# Redesigning a minibinder against SsgA

The surface covered by this minibinder on SsgA, a sporulation and cell division protein from Streptomyces, included several β-strands, the loops around them and a C-terminal helical stretch. It presented aromatic side chains and leucines alongside charged groups, most of them acidic. The 83-residue binder met it with its N-terminus, its first and third helices, and the loop leading into helix 3.

Target sequence: MTWTTEIHQVRTRLRFPLRATFQWSSGDPLGVEVTFHPVGGDDVTWLIGRDLLATGLRTLAGTGEVRVRPSAGPGRAGQVLLRLGTAPPYALLLVDRAGLESWLEKTWAAVPAGAEAERLDWEFFEGLLADR

Starting binder sequence: MTREEVYRDFIDNALEAAKAQKTPEDKAEAMVESGVETAKKYPGAINEKTALPVVLVVLKDLGLDKYSPEEIARRIVEEFKKL

Modelled complex:
Amino acid sequence: MTWTTEIHQVRTRLRFPLRATFQWSSGDPLGVEVTFHPVGGDDVTWLIGRDLLATGLRTLAGTGEVRVRPSAGPGRAGQVLLRLGTAPPYALLLVDRAGLESWLEKTWAAVPAGAEAERLDWEFFEGLLADR
Amino acid sequence: MTREEVYRDFIDNALEAAKAQKTPEDKAEAMVESGVETAKKYPGAINEKTALPVVLVVLKDLGLDKYSPEEIARRIVEEFKKL
Repeated sequence: MTWTTEIHQVRTRLRFPLRATFQWSSGDPLGVEVTFHPVGGDDVTWLIGRDLLATGLRTLAGTGEVRVRPSAGPGRAGQVLLRLGTAPPYALLLVDRAGLESWLEKTWAAVPAGAEAERLDWEFFEGLLADR
Repeated sequence: MTREEVYRDFIDNALEAAKAQKTPEDKAEAMVESGVETAKKYPGAINEKTALPVVLVVLKDLGLDKYSPEEIARRIVEEFKKL
């Protein structure tokens, strides 16, 4: 399940558009791979917990280098702020809240929180162990 | 960083850390400590749910059946949050 959308990086009160791809699989339902496609640069992928993104729709979620929260104030209504990094200057990214919420709802419809363990690909984890 | 890279690194570090210890108790503690280091390395990726399958397969491989995978996963997250 893939969602590609335009997001905005915030720098010095300016907003720079870029494309981001959200990838989720029912065979590994706990995490979302978020790939950023900067203009003139290499793609960057972050693995972010589905629960972290979902909580960030409503309140501050995350610790350390990944934080997600609703964005408020002029020009930020209906956005989610994704903060990446260990120290200033952080990467600050605005994502459409309704779009992210609608996409995550599709993932919850496919694999609800109570069914995540049943959908895990145990052969994958056992295979990683065996390949040692 | 892909899912495979994160989970492979988590499993490898947990096994290596636990096998360096003598007692089952020290092996379980080493798994907690290695899990915290993994959570620091891959921010946003490790929570109780994502740690659980790794902890479970590693405990099974080491023959540490008396230890709760859920409790070890919870401790990893709790210790990480203290940082």

All structures and binding outcomes described here were computed, and none was measured in the laboratory. Each round made one mutation in the binder and compared the result with the best design so far, which was replaced only when the prediction improved.

## Round 1: R8M

In binder helix 1, R8 rested against the target's L128. Replacing it with methionine was predicted to weaken binding, and the variant could not be placed reliably on the target. Methionine can cover a leucine, so the loss of positive charge near an acidic surface may have been the cost.

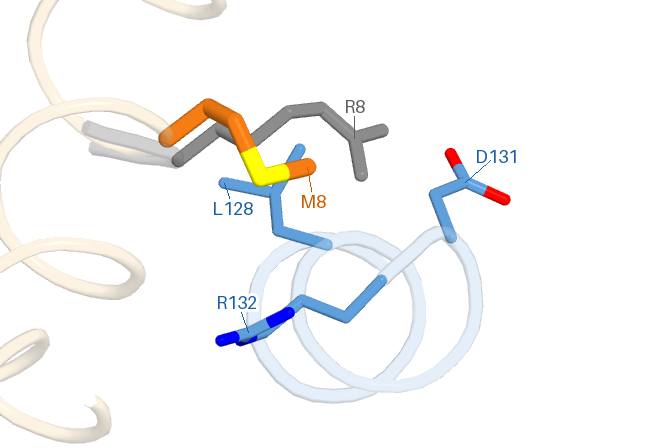
R8M beside target L128, D131 and R132, with the old side chain in gray, the new one in orange and target residues in blue. The close-ups each come from a single predicted structure, whose polar contacts are dashed; the discussion ignores those that don't recur across predictions.

## Round 2: V54I

V54I added a carbon to a helix 3 side chain that touched target F125. The mutation was computed to be unfavorable, and the binding geometry became uncertain. Both residues are hydrophobic and β-branched, which suggested a shortage of room beside the ring.

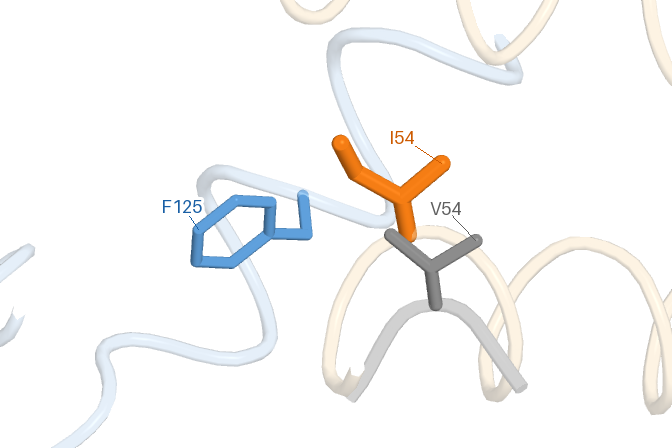
V54I next to target F125.

## Round 3: K49N

Binder K49, in helix 3, lay along target L30 and formed salt bridges with target D51 and E116. Asparagine here was predicted to weaken binding. No dependable model of the complex emerged, but a short, neutral amide would be unable to reproduce those charge pairs.

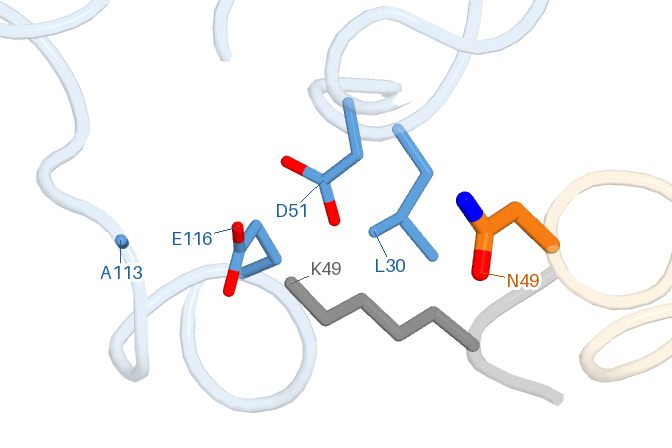
K49N with target L30, D51 and E116.

## Round 4: G44A

G44, in the loop before helix 3, made a backbone hydrogen bond with target G49. Giving it a methyl group was computed to be favorable, and G44A was carried forward.

A44 kept the hydrogen bond and reached target I48 and V66. Elsewhere, binder P43 lost contact with target W46, and binder K49 fitted less closely against target D51. The methyl probably filled a small hydrophobic space, and may also have made the loop less flexible.

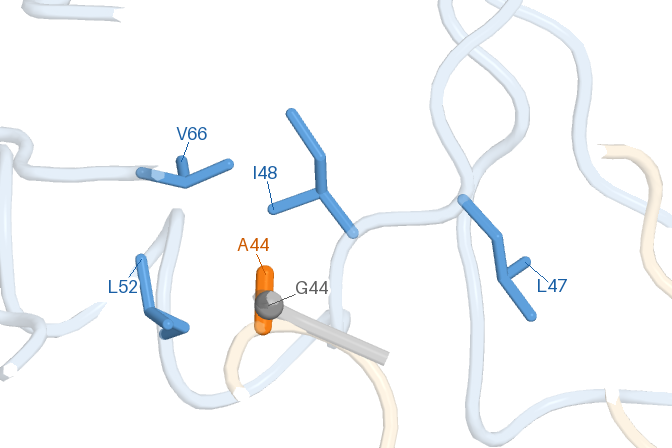
G44A among target L47, I48, L52 and V66.

## Round 5: D12T

On helix 1, D12 lay against target R132 and formed a salt bridge with it. The change to threonine was predicted to weaken binding relative to the G44A design. It left the binder's placement in doubt, plausibly because a hydroxyl is a poor substitute for a carboxylate opposite arginine.

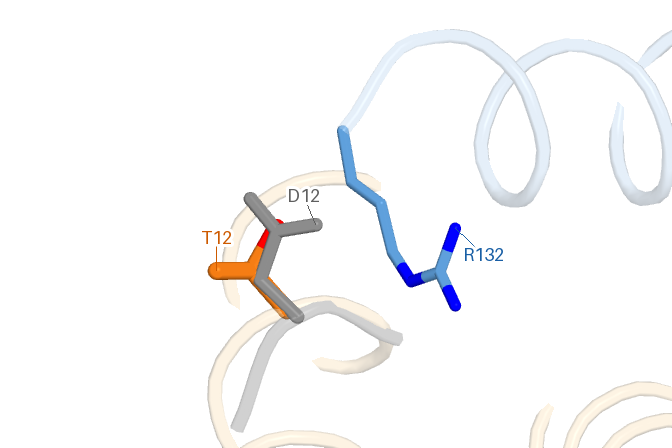
D12T opposite target R132.

## Round 6: A44L

Leucine replaced binder A44, which touched target I48 and V66 and hydrogen-bonded to target G49. This was computed to be strongly unfavorable, with no well-defined bound arrangement. The larger side chain may have held the two backbones too far apart to pair.

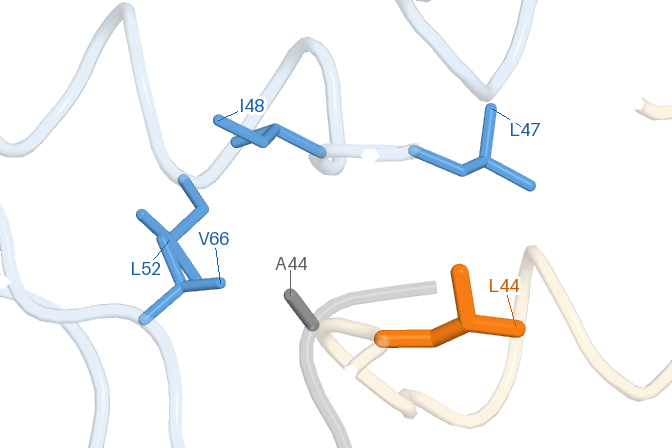
A44L among target L47, I48, L52 and V66.

## Round 7: V57A

V57 of helix 3 sat against target W122, F125 and L129. Trimming it to alanine was predicted to weaken binding greatly. The new contacts could not be established, but removing both methyl branches probably left a gap over this hydrophobic patch.

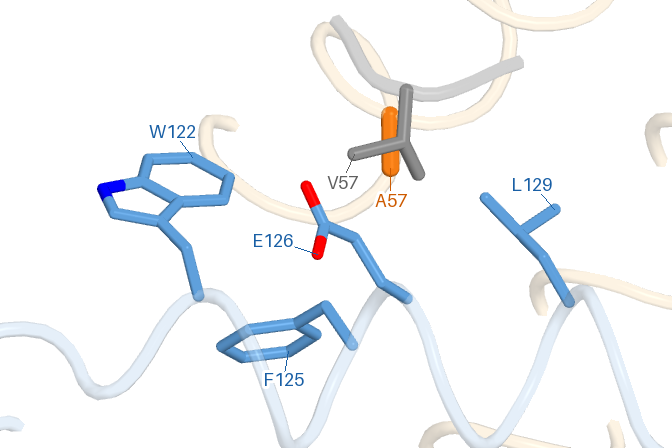
V57A facing target W122, F125, E126 and L129.

## Round 8: P53L

One turn earlier in the same helix, P53 nestled among target L120, W122 and F125. Leucine in its place was computed to be highly unfavorable and gave no trustworthy complex. A site that suited the compact proline ring may have been unable to accept a projecting side chain.

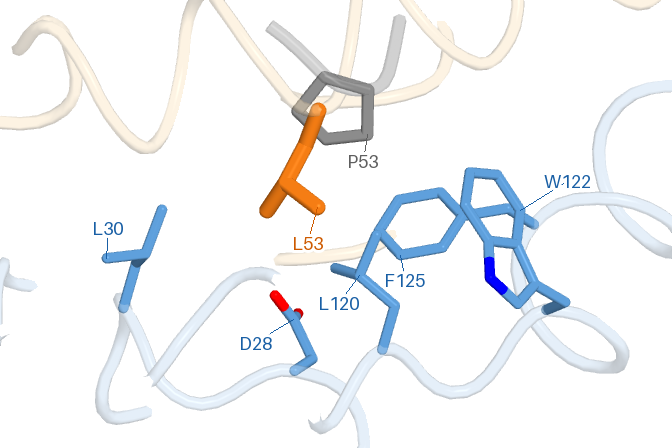
P53L near target L30, L120, W122 and F125.

## Round 9: T50S

T50S removed a methyl group from a helix 3 residue in contact with target L30. The mutation was predicted to strengthen binding, and it joined G44A in the best design so far.

S50 only grazed target L30, so added contact did not explain the gain. Serine may have relieved crowding, or suited the helix better than β-branched threonine.

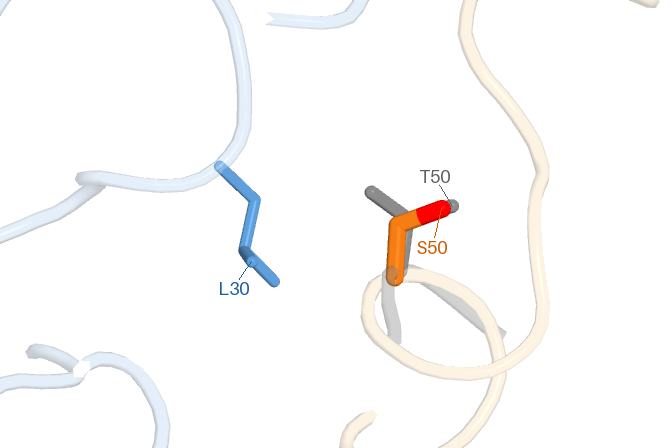
T50S beside target L30.

## Round 10: F10H

F10, in helix 1, had no persistent contact with the target. With histidine there, predicted binding weakened sharply.

H10 made no lasting contact either. Binder K49 drew closer to target E116, while binder T2 lost its contact with target T45, shifts that hardly explained so large an effect. More likely, the polar ring disturbed the binder's own hydrophobic core.

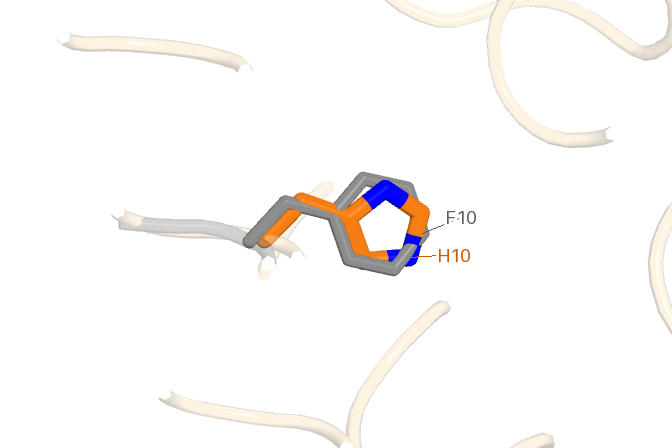
F10H, with no target residue close enough to be drawn.

## Round 11: A44I

Binder A44, adjoining target I48 and V66 and paired with the backbone of target G49, was next changed to isoleucine. The computed effect was very unfavorable, and the mode of binding was unresolved. Together with the leucine result, this implied room for a methyl group but little more.

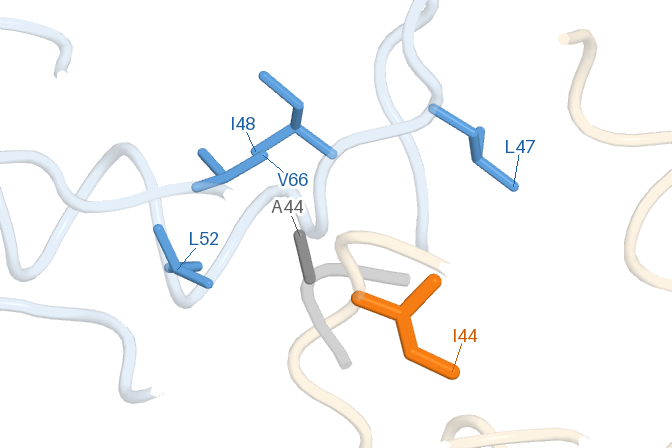
A44I laid onto the earlier design's pose, near target L47, I48, L52 and V66.

## Round 12: R3I

Near the start of helix 1, R3 touched target D28, E33, L47 and F124, forming a salt bridge with D28 and a backbone hydrogen bond to E33. Isoleucine was predicted to weaken binding severely. Its contacts remained uncertain, but it presumably lacked both the reach and the charge to serve this mixed polar and hydrophobic site.

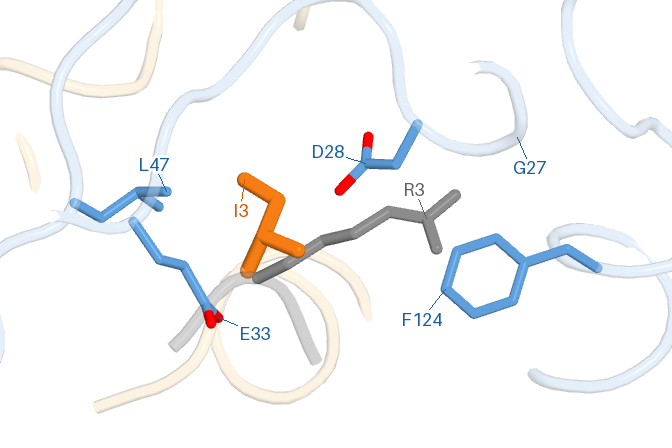
R3I with target D28, E33, L47 and F124.

## Round 13: Y7Q

The ring of Y7, also on helix 1, met target F124 and F125. Exchanging it for glutamine was computed to be strongly unfavorable, and the binder had no clear position on the target. A flexible, polar amide was probably a poor replacement for a broad aromatic face.

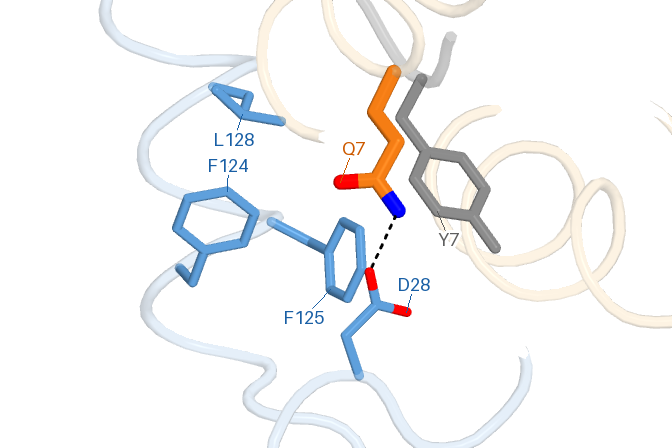
Y7Q near target D28, F124, F125 and L128.

## Round 14: P53V

Valine took the place of binder P53 against target L120, W122 and F125. A large weakening of binding was predicted, without a reliable structure to show why. Since valine is close to proline in size yet fared poorly like leucine, the ring's shape or its restraint on the backbone seemed to matter beyond bulk alone.

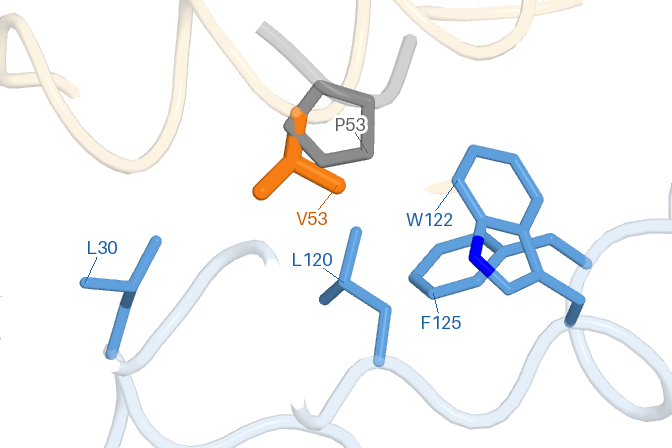
P53V near target L30, L120, W122 and F125.

## Round 15: I11Q

I11 projected from helix 1 onto target L128 and L129. Glutamine at this position was computed to be markedly unfavorable. Although the complex could not be modelled with confidence, burying an amide against leucines would be expected to cost hydrogen bonds to water without replacing them.

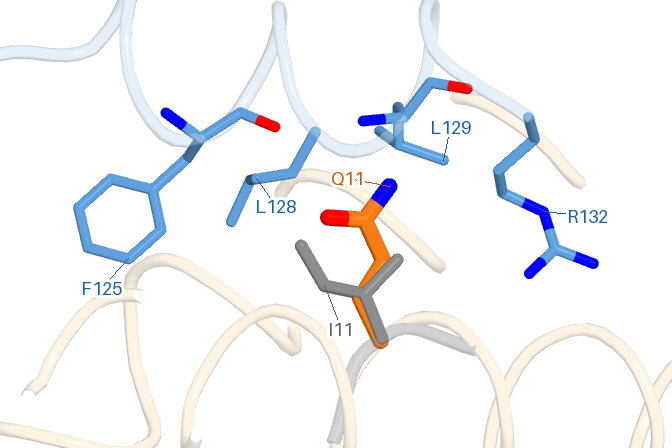
I11Q laid onto the earlier design's pose, beside target F125, L128, L129 and R132.

## Round 16: G35A

G35 lay in binder helix 2 and made no sustained contact with the target. Alanine here was predicted to strengthen binding greatly, and G35A was kept along with G44A and T50S.

A35 likewise stayed off the interface. Binder V57 gained a contact with target E126, while binder E4, R8 and A44 lost close contact with target F124, L128 and I48, respectively. These changes offered no obvious account of the gain. Alanine favors helices much more than glycine does, so a better-organized binder fold was the likelier cause.

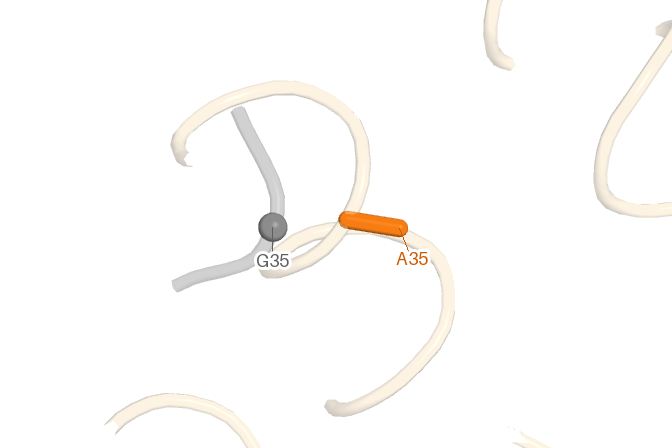
G35A, with no target residue near enough to appear.

## Round 17: I11L

Binder I11, still against target L128 and L129, was replaced with its isomer leucine. Compared with the best design so far, the mutation was computed to be unfavorable. L11 touched the same target residues, so the difference probably lay in finer details of fit. Taken with I11Q, this suggested that the site preferred a hydrophobic residue, and isoleucine's branching in particular.

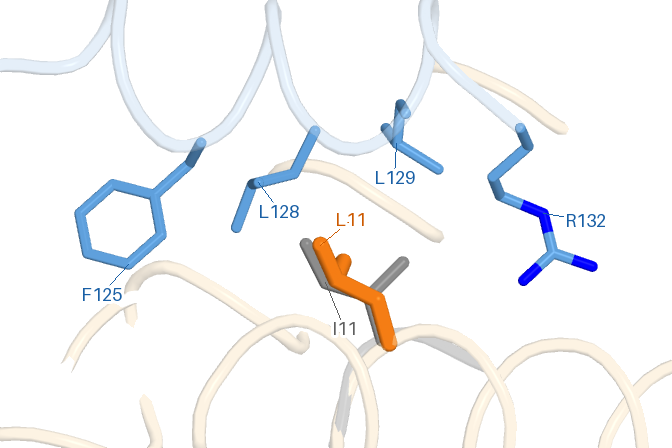
I11L beside target F125, L128, L129 and R132.

## Round 18: Y42L

Y42, in the loop before helix 3, only brushed target E65. Substituting leucine was predicted to weaken binding substantially, and no convincing bound orientation was found. So marginal a contact did not explain the result, though the ring may have supported the loop from within the binder.

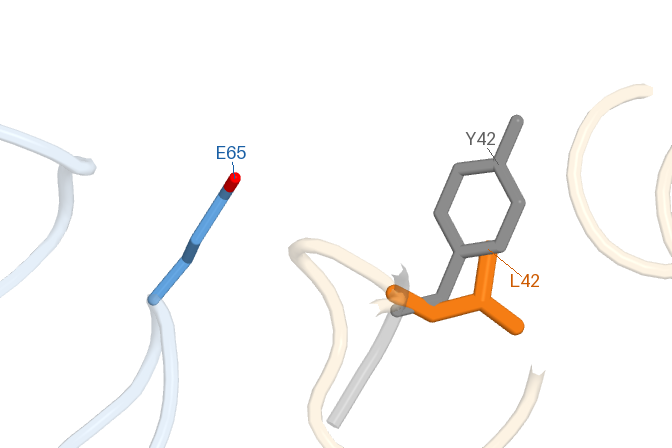
Y42L near target E65.

## Round 19: P43G

The next loop residue, P43, leaned on target E65. Its mutation to glycine was computed to be highly unfavorable.

G43 made only glancing contact with target G64 and E65, and the loop rearranged. The backbone hydrogen bond with target G49 passed from binder A44 to A45, binder I46 replaced A45 against target L47, and A44 lost contact with target V66. Proline's rigidity had probably kept the loop in register with the target strand.

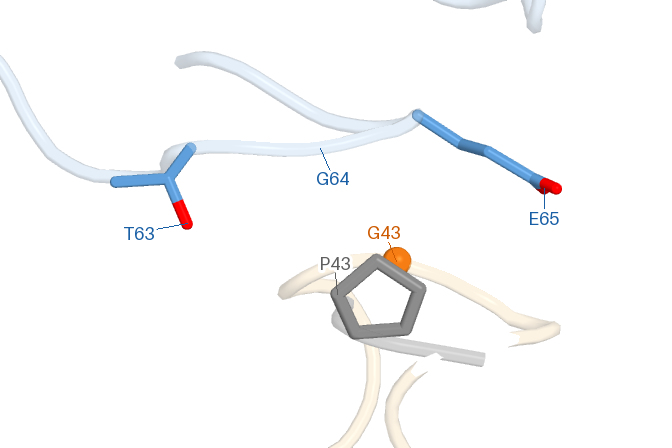
P43G beside target T63, G64 and E65.

## The final design

The best design overall carried G35A, G44A and T50S. It was predicted to bind much more strongly than the starting design, and its interface was modelled with confidence.

Final binder sequence: MTREEVYRDFIDNALEAAKAQKTPEDKAEAMVESAVETAKKYPAAINEKSALPVVLVVLKDLGLDKYSPEEIARRIVEEFKKL

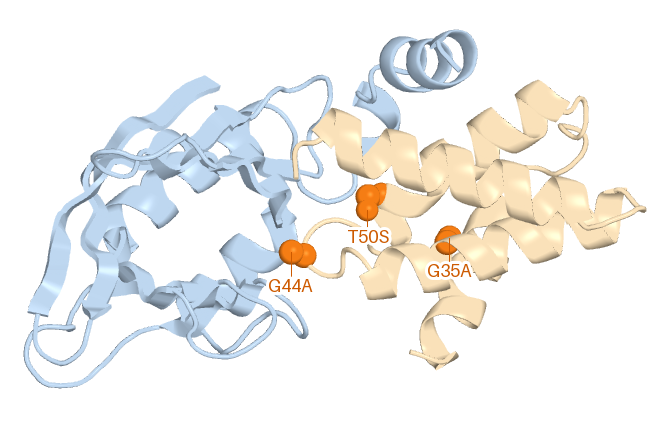
The whole final complex, with the target in pale blue, the binder in pale orange and the side chains from G35A, G44A and T50S as orange spheres.

## What SsgA wants from a binder

The predictions favored closely fitted hydrophobic side chains over the target's W122, F124, F125, L128 and L129. On the binder, that meant an aromatic ring at position 7, isoleucine at 11, proline at 53, and valines at 54 and 57. Around this patch they favored complementary charges, pairing binder R3 with target D28, binder K49 with target D51 and E116, and binder D12 with target R132. In the final model, binder R8 also paired with target D131.

Along the target strand, the modelled interface used backbone hydrogen bonds from binder M1 to target T45 and L47, and from binder A44 to target G49. The binder loop did best with tyrosine at 42, proline at 43 and alanine at 44. Serine was preferred to threonine at binder position 50, while F10 and A35 were favored away from the interface, probably for supporting the fold.

The predictions argued against neutralizing the charged positions, putting polar residues in place of the binder's Y7, F10 or I11, adding bulk beyond alanine at 44 or valine at 54, shrinking V57, and replacing either interface proline.